# Variants of a minibinder against FliW

The target is the flagellar assembly factor FliW from Bacillota.

Target sequence: MDNVFEFPAGLYGFPDLKRFVVVDVPGAGDVVKQLVSTEDPNVGFTLVFPFAFFPRYSPDIPEEELVAVGAESAEQVLLYAIASVPEDFRKATANLRAPVLFNPFTRKGRQVILGDDRYGIREPLFQGADRIPAEEGR

Starting binder, the first baseline: MSEEQKEYLEILKNYLDKYIEEEENPESKELLKEFKYELENSPEMQEMFIEAYDERGGKPDPRKDLFAGAAIFVMKKYGLEQ

Modelled complex:
């Protein structure tokens, strides 16, 4: 399957990298994927399906962002969040402020920086991590 | 499974043992123990780790593999309604 996507605006911090391949992680289904530059193979990102971890995640994606990936409707677009996975995986976080959109029909992608304050760039993926000070004294 | 594959599963278990020992939150510690139990006893989870290991040509990557395994474990435990 051809999983190469064009990102005409690149990604945050990498505006000049315009083509990425989406690589499946064995056994992870649609929950975890890798996004790897075809132009600089040292540049890659871990993607997570954010709704599996944050069921109330409800980003308001402006219609112009859907148009930018050639989508006729939101149903044509997949939404993923970039994860930061440190050595201790329990401390992994997701960037919910700037989701990545993929249109598998046009093979275009775009990272969208949301305009609202509901979501942060380092949201904890695992509840036993750094999300909130524990209610127990520990 | 090969001896190298068995050794890799053991490496992953050792990482989890360290995390369990270090974890101070009781609920989080119990979740880590449940995750370790799945690693030890679920052929499906073991196969996931082995396939990832084999696709990298036998290069260990416990950080990436444990992250992916934990993500699937958490989704199966809490996220089925999505």

Every structure and binding outcome here is a computational prediction, not a measurement.

## Variant 1

Problem: Binder loop residue Asn25 makes no steady target contact. Would the N25R variant bind weaker than the baseline, or stronger?

Solution: Probably neither; predicted binding is roughly equal, so the baseline stays. Arg25 cannot be placed reliably, but there was apparently little to lose here.

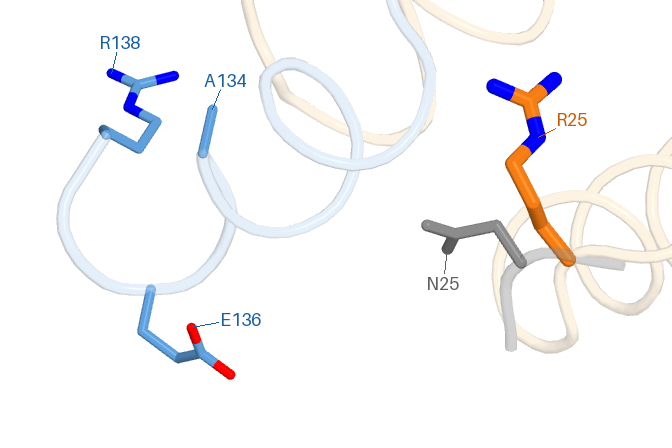
N25R with target Ala134, Glu136 and Arg138; the old side chain is gray, the new orange and the target's residues blue. Only one of the repeated predictions is pictured each time, with dashes for its possible hydrogen bonds; the text follows the consensus of the predictions, so the two can differ.

## Variant 2

Problem: Binder Glu24, in the same loop, also lacks a steady contact. With E24Q, would the complex be more or less stable?

Solution: About equally stable in the prediction, and the baseline is kept. Gln24 finds no lasting partner either, suggesting that this charge matters little.

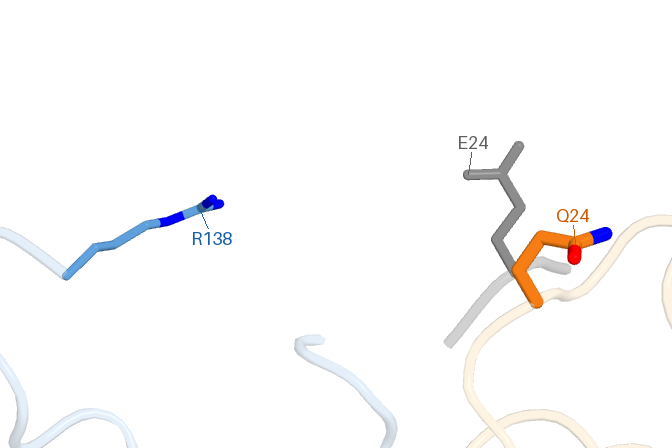
E24Q with target Arg138.

## Variant 3

Problem: Binder Tyr19, in helix 1, hydrogen-bonds to the target's Glu87 backbone and touches Asp88, Phe89 and Arg90. Binder loop residue Glu23 forms a salt bridge with that arginine. Do Y19N and E23Q make the binder stickier?

Solution: No, it is predicted to be less sticky. No dependable pose emerges; losing the ring, the charge or both may be responsible.

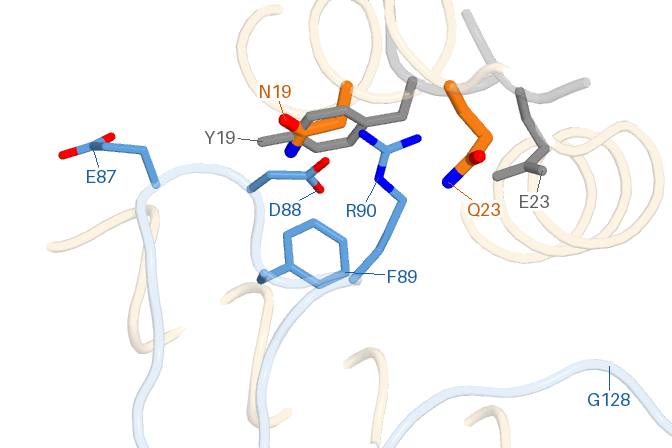
Y19N and E23Q with target Glu87, Asp88, Phe89 and Arg90.

## Variant 4

Problem: Binder Glu23 pairs with target Arg90, and binder Ile72, in helix 4, touches target Ala28. Do E23Q and I72M weaken the interaction?

Solution: Yes, the predicted interaction weakens, and the pose is uncertain. Both variants containing E23Q fare worse, hinting that the salt bridge matters, though neither isolates it.

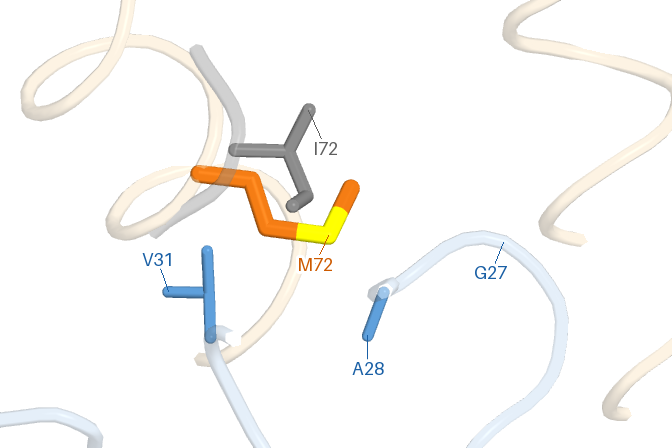
I72M laid onto the baseline pose, with target Gly27, Ala28 and Val31.

## Variant 5

Problem: Binder Ser28, in helix 2, grazes target Gly128, while binder Ala70, in helix 4, meets target Phe89 and Phe126. Would a variant with S28D and A70Y bind weaker or stronger?

Solution: Far stronger, by prediction, and it becomes the baseline. Asp28 forms a salt bridge with target Arg131, Tyr70 lies against both phenylalanines, and binder Ala71 gains contact with target Phe126. A ring plausibly fills this aromatic patch better than a methyl group, but either change could supply the gain.

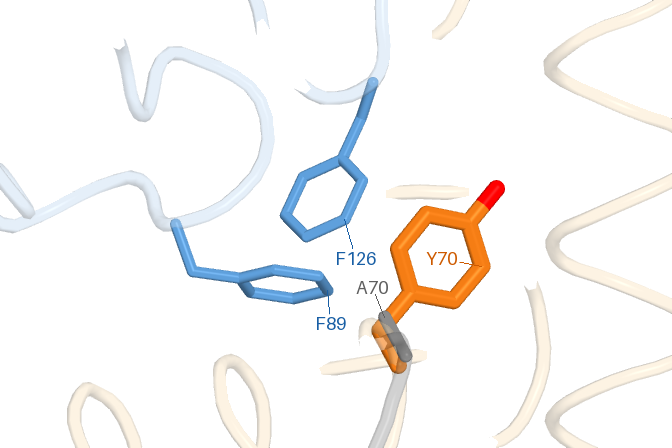
A70Y with target Phe89 and Phe126.

## Variant 6

Problem: Binder Phe67, in helix 4, sits among target Val32, Thr46, Val48, Val85, Ala92, Leu125 and Phe126. With F67L, would the complex be more or less stable?

Solution: Much less stable in the model, with no reliable pose. Leucine is hydrophobic but probably too small to fill this largely nonpolar pocket.

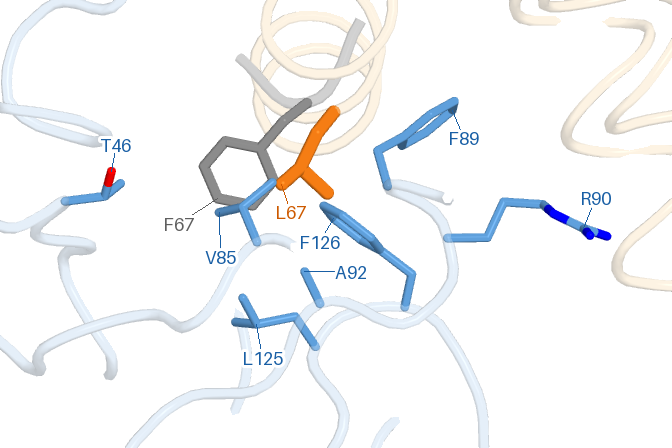
F67L laid onto the baseline pose, with target Thr46, Val85, Ala92, Leu125 and Phe126.

## Variant 7

Problem: Binder Arg63, in helix 4, lies along target Val85, Pro86 and Glu87, hydrogen-bonding to the Val85 backbone. Binder Tyr70 touches target Phe89 and Phe126. Do R63K and Y70L make the binder stickier?

Solution: No, it is expected to be far less sticky. The new contacts are unresolved. Lost aromatic packing could explain the drop, but this pair cannot separate the two changes.

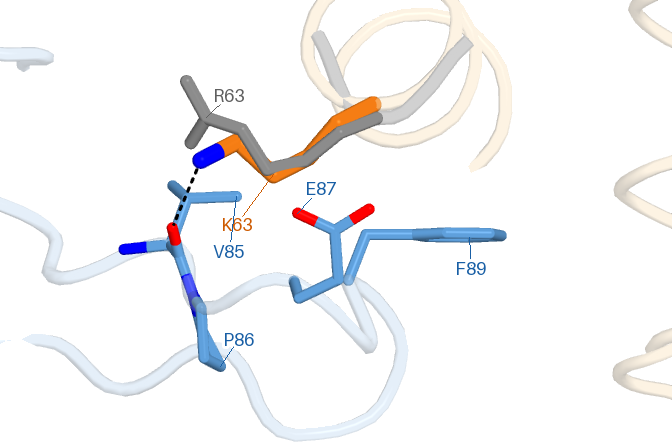
R63K with target Val85, Pro86, Glu87 and Phe89.

## Variant 8

Problem: Binder Glu27, in helix 2, brushes target Ile132, and binder Phe67 fills the nonpolar pocket. Do E27F and F67M weaken the interaction?

Solution: Yes, the computed interaction weakens greatly. The binder sits differently, with Phe27 on target Pro26 and Met67 on target Val31 and Ala52. Flexible methionine may anchor it poorly, or the added ring may favor another placement.

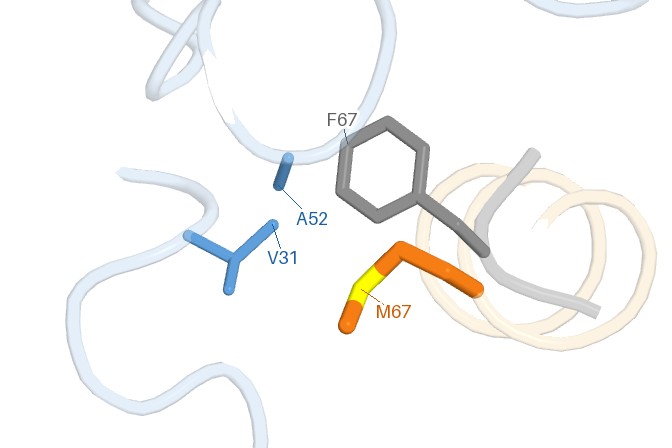
F67M with target Val31 and Ala52, the old binder laid onto the variant's pose.

## Variant 9

Problem: Binder Phe67 reaches pocket residues including target Val48 and Leu125. Would the F67I variant bind weaker or stronger?

Solution: Far weaker, the prediction says, and no clear pose forms. Short, branched isoleucine probably cannot match the reach of a flat ring.

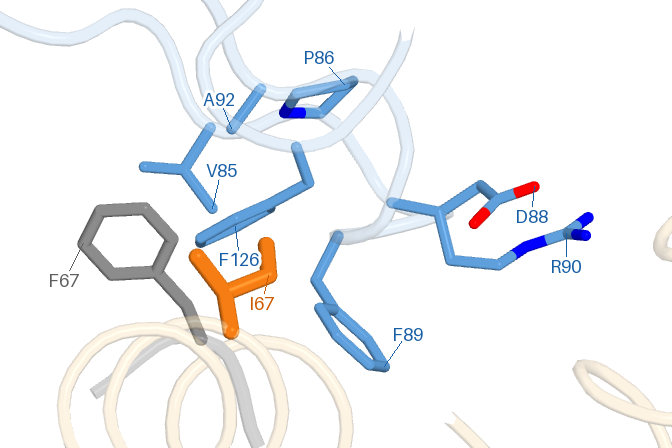
F67I laid onto the baseline pose, with target Val85, Phe89, Ala92 and Phe126.

## Variant 10

Problem: Binder Met48, in helix 3, rests on target Gly27, and binder Tyr70 on target Phe89 and Phe126. With M48A and Y70R, would the complex be more or less stable?

Solution: Far less stable, as modelled. The pose shifts: Ala48 meets target Phe89, Arg90 and Phe126, while Arg70 touches target Ala28 and hydrogen-bonds to the Gly27 backbone. A charge may suit the aromatic patch poorly, though shortening Met48 could also contribute.

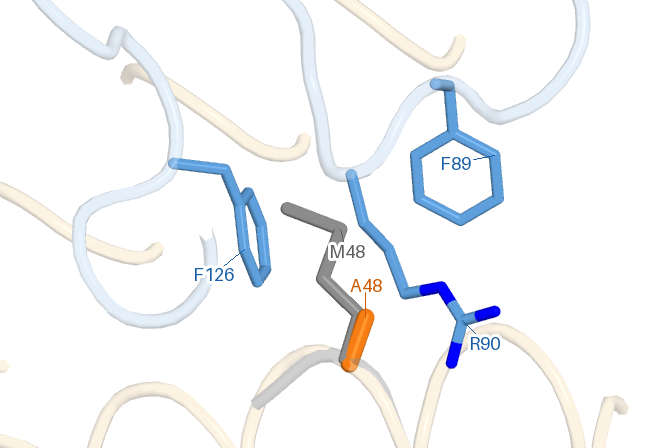
M48A with target Phe89, Arg90 and Phe126, the old binder laid onto the variant's pose.

## Variant 11

Problem: Binder Glu23 pairs with target Arg90, and binder Leu66, in helix 4, leans on target Phe89. Do E23D and L66D make the binder stickier?

Solution: No, much less sticky in the prediction, with no settled pose. Asp66 would put a charge against a nonpolar ring, and the shorter Asp23 may struggle to reach the arginine.

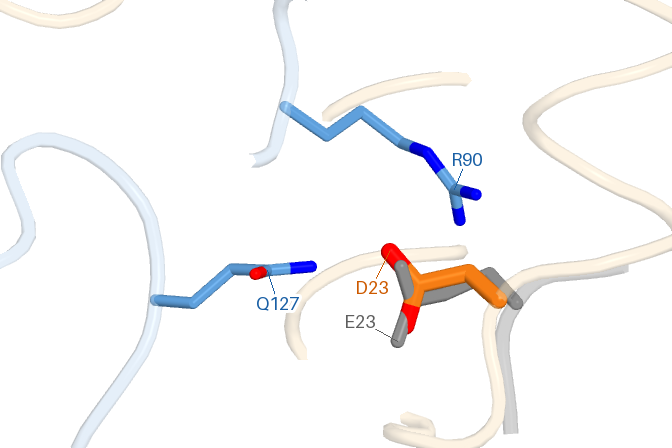
E23D laid onto the baseline pose, with target Arg90 and Gln127.

## Variant 12

Problem: Binder Phe67 occupies the pocket, and binder Tyr70 covers target Phe89 and Phe126. Do F67I and Y70L weaken the interaction?

Solution: Yes, predicted binding falls sharply, and the placement is unclear. F67I alone already costs a great deal, so this says little about Leu70.

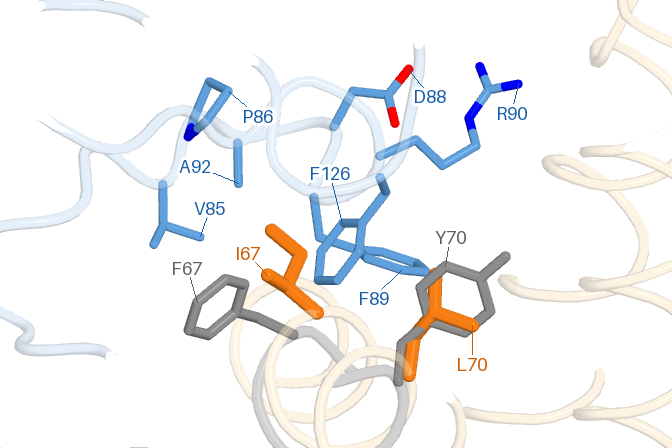
F67I and Y70L laid onto the baseline pose, with target Val85, Phe89, Ala92 and Phe126.

## Variant 13

Problem: Binder Phe35, in helix 2, only skims target Phe89, while binder Ile72 touches target Ala28 and Val31. Would a variant with F35E and I72A bind weaker or stronger?

Solution: Much weaker, as computed, without a trustworthy pose. Ala72 probably gives up packing, and Glu35 might disturb the binder's own fold; their shares are unknown.

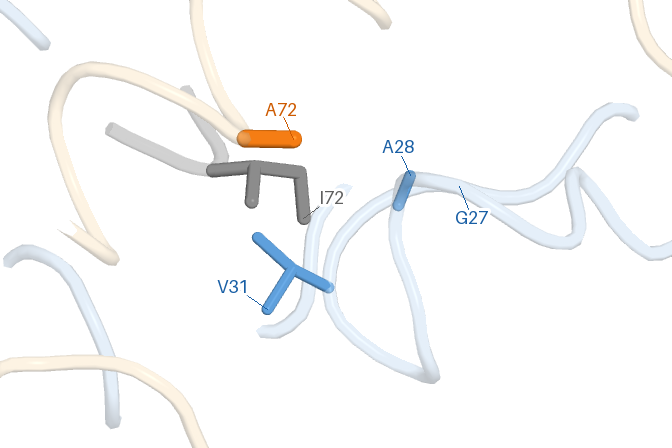
I72A with target Gly27, Ala28 and Val31.

## Variant 14

Problem: Binder Val74, in helix 4, touches target Phe126. With V74R, would the complex be more or less stable?

Solution: More stable in the prediction, making this the baseline. Arg74 keeps the Phe126 contact, perhaps covering the ring better with its longer chain. It also nears the like charge of target Arg131, so the contacts do not fully explain the gain.

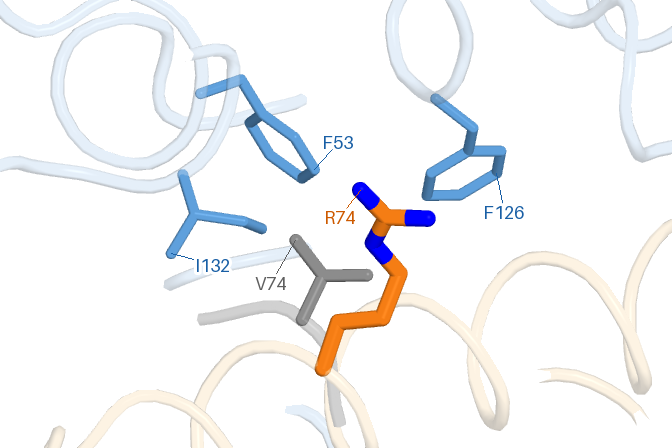
V74R with target Phe53, Phe126 and Ile132.

## Variant 15

Problem: In this baseline, binder Phe67 contacts target Val32, Val48, Val85, Ala92, Leu125 and Phe126. Does F67I make this binder stickier?

Solution: No, it is modelled as far less sticky, with no definite pose. Binder Arg74 apparently cannot compensate for the missing ring.

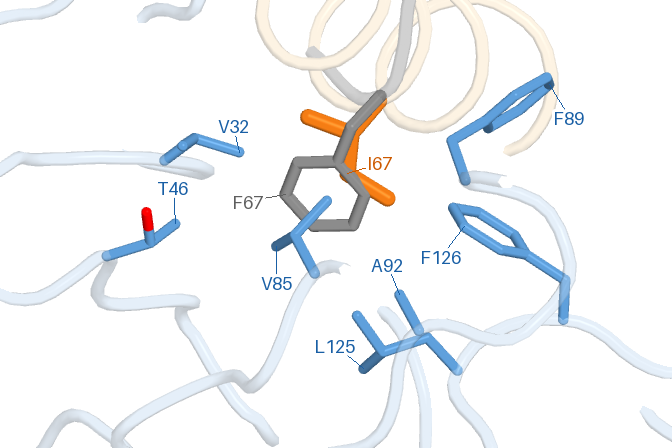
F67I with target Val32, Val85, Ala92, Leu125 and Phe126.

## Variant 16

Problem: Binder Arg63 hydrogen-bonds to the target's Val85 backbone and lies along Val85, Pro86 and Glu87. Does R63K weaken the interaction?

Solution: No, the predicted interaction is essentially unaffected, and the baseline retains Arg63. Lys63 touches the same residues without the hydrogen bond, which therefore seems dispensable.

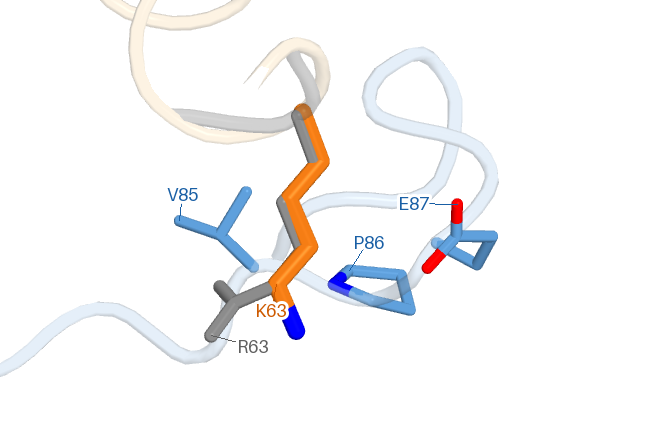
R63K with target Val85, Pro86 and Glu87.

## Variant 17

Problem: Binder Phe67 sits in the pocket, and binder Met75, further along helix 4, touches target Ala52. Would a variant with F67I and M75R bind weaker or stronger?

Solution: Far weaker, by prediction, with unresolved contacts. F67I could account for the loss by itself, leaving the effect of Arg75 unknown.

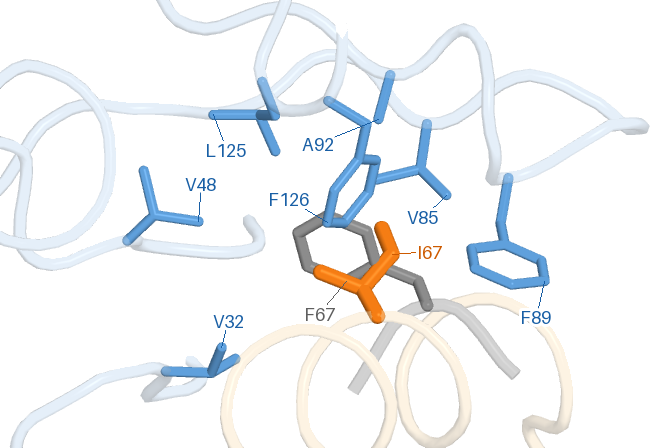
F67I with target Val32, Val48, Val85, Leu125 and Phe126.

## Variant 18

Problem: Binder Arg63 follows the target loop from Val85 to Glu87, and binder Tyr70 meets target Phe89 and Phe126. With R63K and Y70I, would the complex be more or less stable?

Solution: Much less stable, as computed, and no convincing pose appears. R63K alone is tolerated, which points to Y70I, probably through lost packing between aromatic rings.

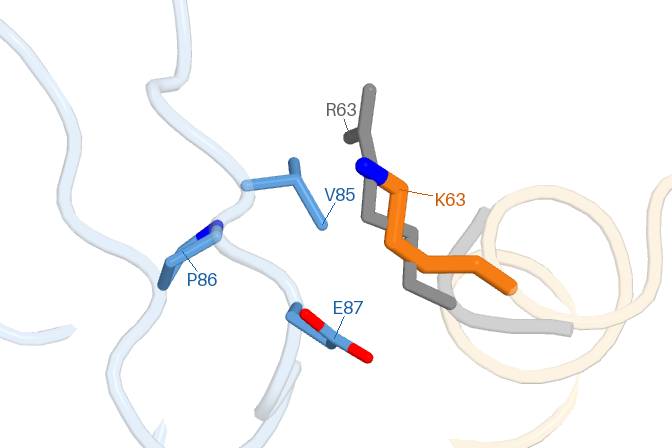
R63K with target Val85, Pro86 and Glu87.

## Variant 19

Problem: In helix 1, binder Leu16 touches target Phe89. Binder Tyr19 contacts target Asp88, Phe89 and Arg90 and hydrogen-bonds to the Glu87 backbone. Do L16I and Y19R make the binder stickier?

Solution: Yes, it is predicted to be stickier, and both changes are kept. Ile16 has no steady target contact, and Arg19 rests against target Asp88. Binder Tyr15 now hydrogen-bonds to the target's Glu87 backbone and touches Glu87 and Phe89. Binder Glu22 loses its salt bridge with target Arg90, but also its closeness to the like-charged Asp88. Better charge matching and the recruitment of Tyr15 may explain the gain, though neither change is tested alone.

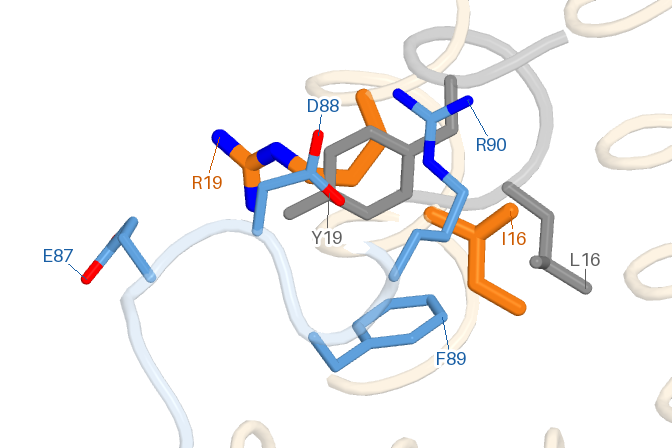
L16I and Y19R with target Glu87, Asp88, Phe89 and Arg90.

## What FliW wants from a binder

Variant 19 is the best overall. It carries L16I, Y19R, S28D, A70Y and V74R, and is predicted to bind far better than the start.

Final sequence: MSEEQKEYLEILKNYIDKRIEEEENPEDKELLKEFKYELENSPEMQEMFIEAYDERGGKPDPRKDLFAGYAIFRMKKYGLEQ

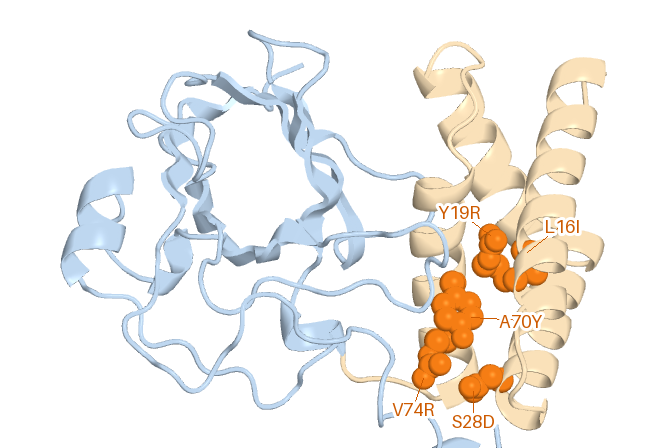
The final complex, with the target pale blue, the binder pale orange and side chains that differ from the start as orange spheres.

The predictions favor an interface built on binder helix 4. Phe67 fills the target's nonpolar pocket, while Tyr70 covers target Phe89 and Phe126, flanked by binder Leu66 and Arg74. In the final model, Arg74 also hydrogen-bonds to the Phe126 backbone. Binder position 63 accepts either arginine or lysine.

Along the target loop from Glu87 to Arg90, the favored design offers Tyr15 to the backbone, Arg19 to target Asp88 and Glu23 to target Arg90, although the evidence comes from paired changes. The value of binder Asp28 is less certain: in the final model it lacks its salt bridge and sits near the like charge of target Asp130.

Above all, the predictions disfavor swapping the rings at binder positions 67 and 70 for aliphatic side chains. Paired changes also suggest avoiding acids at binder positions 35 and 66, alanine at 48 and 72, and a neutral or shorter side chain at 23.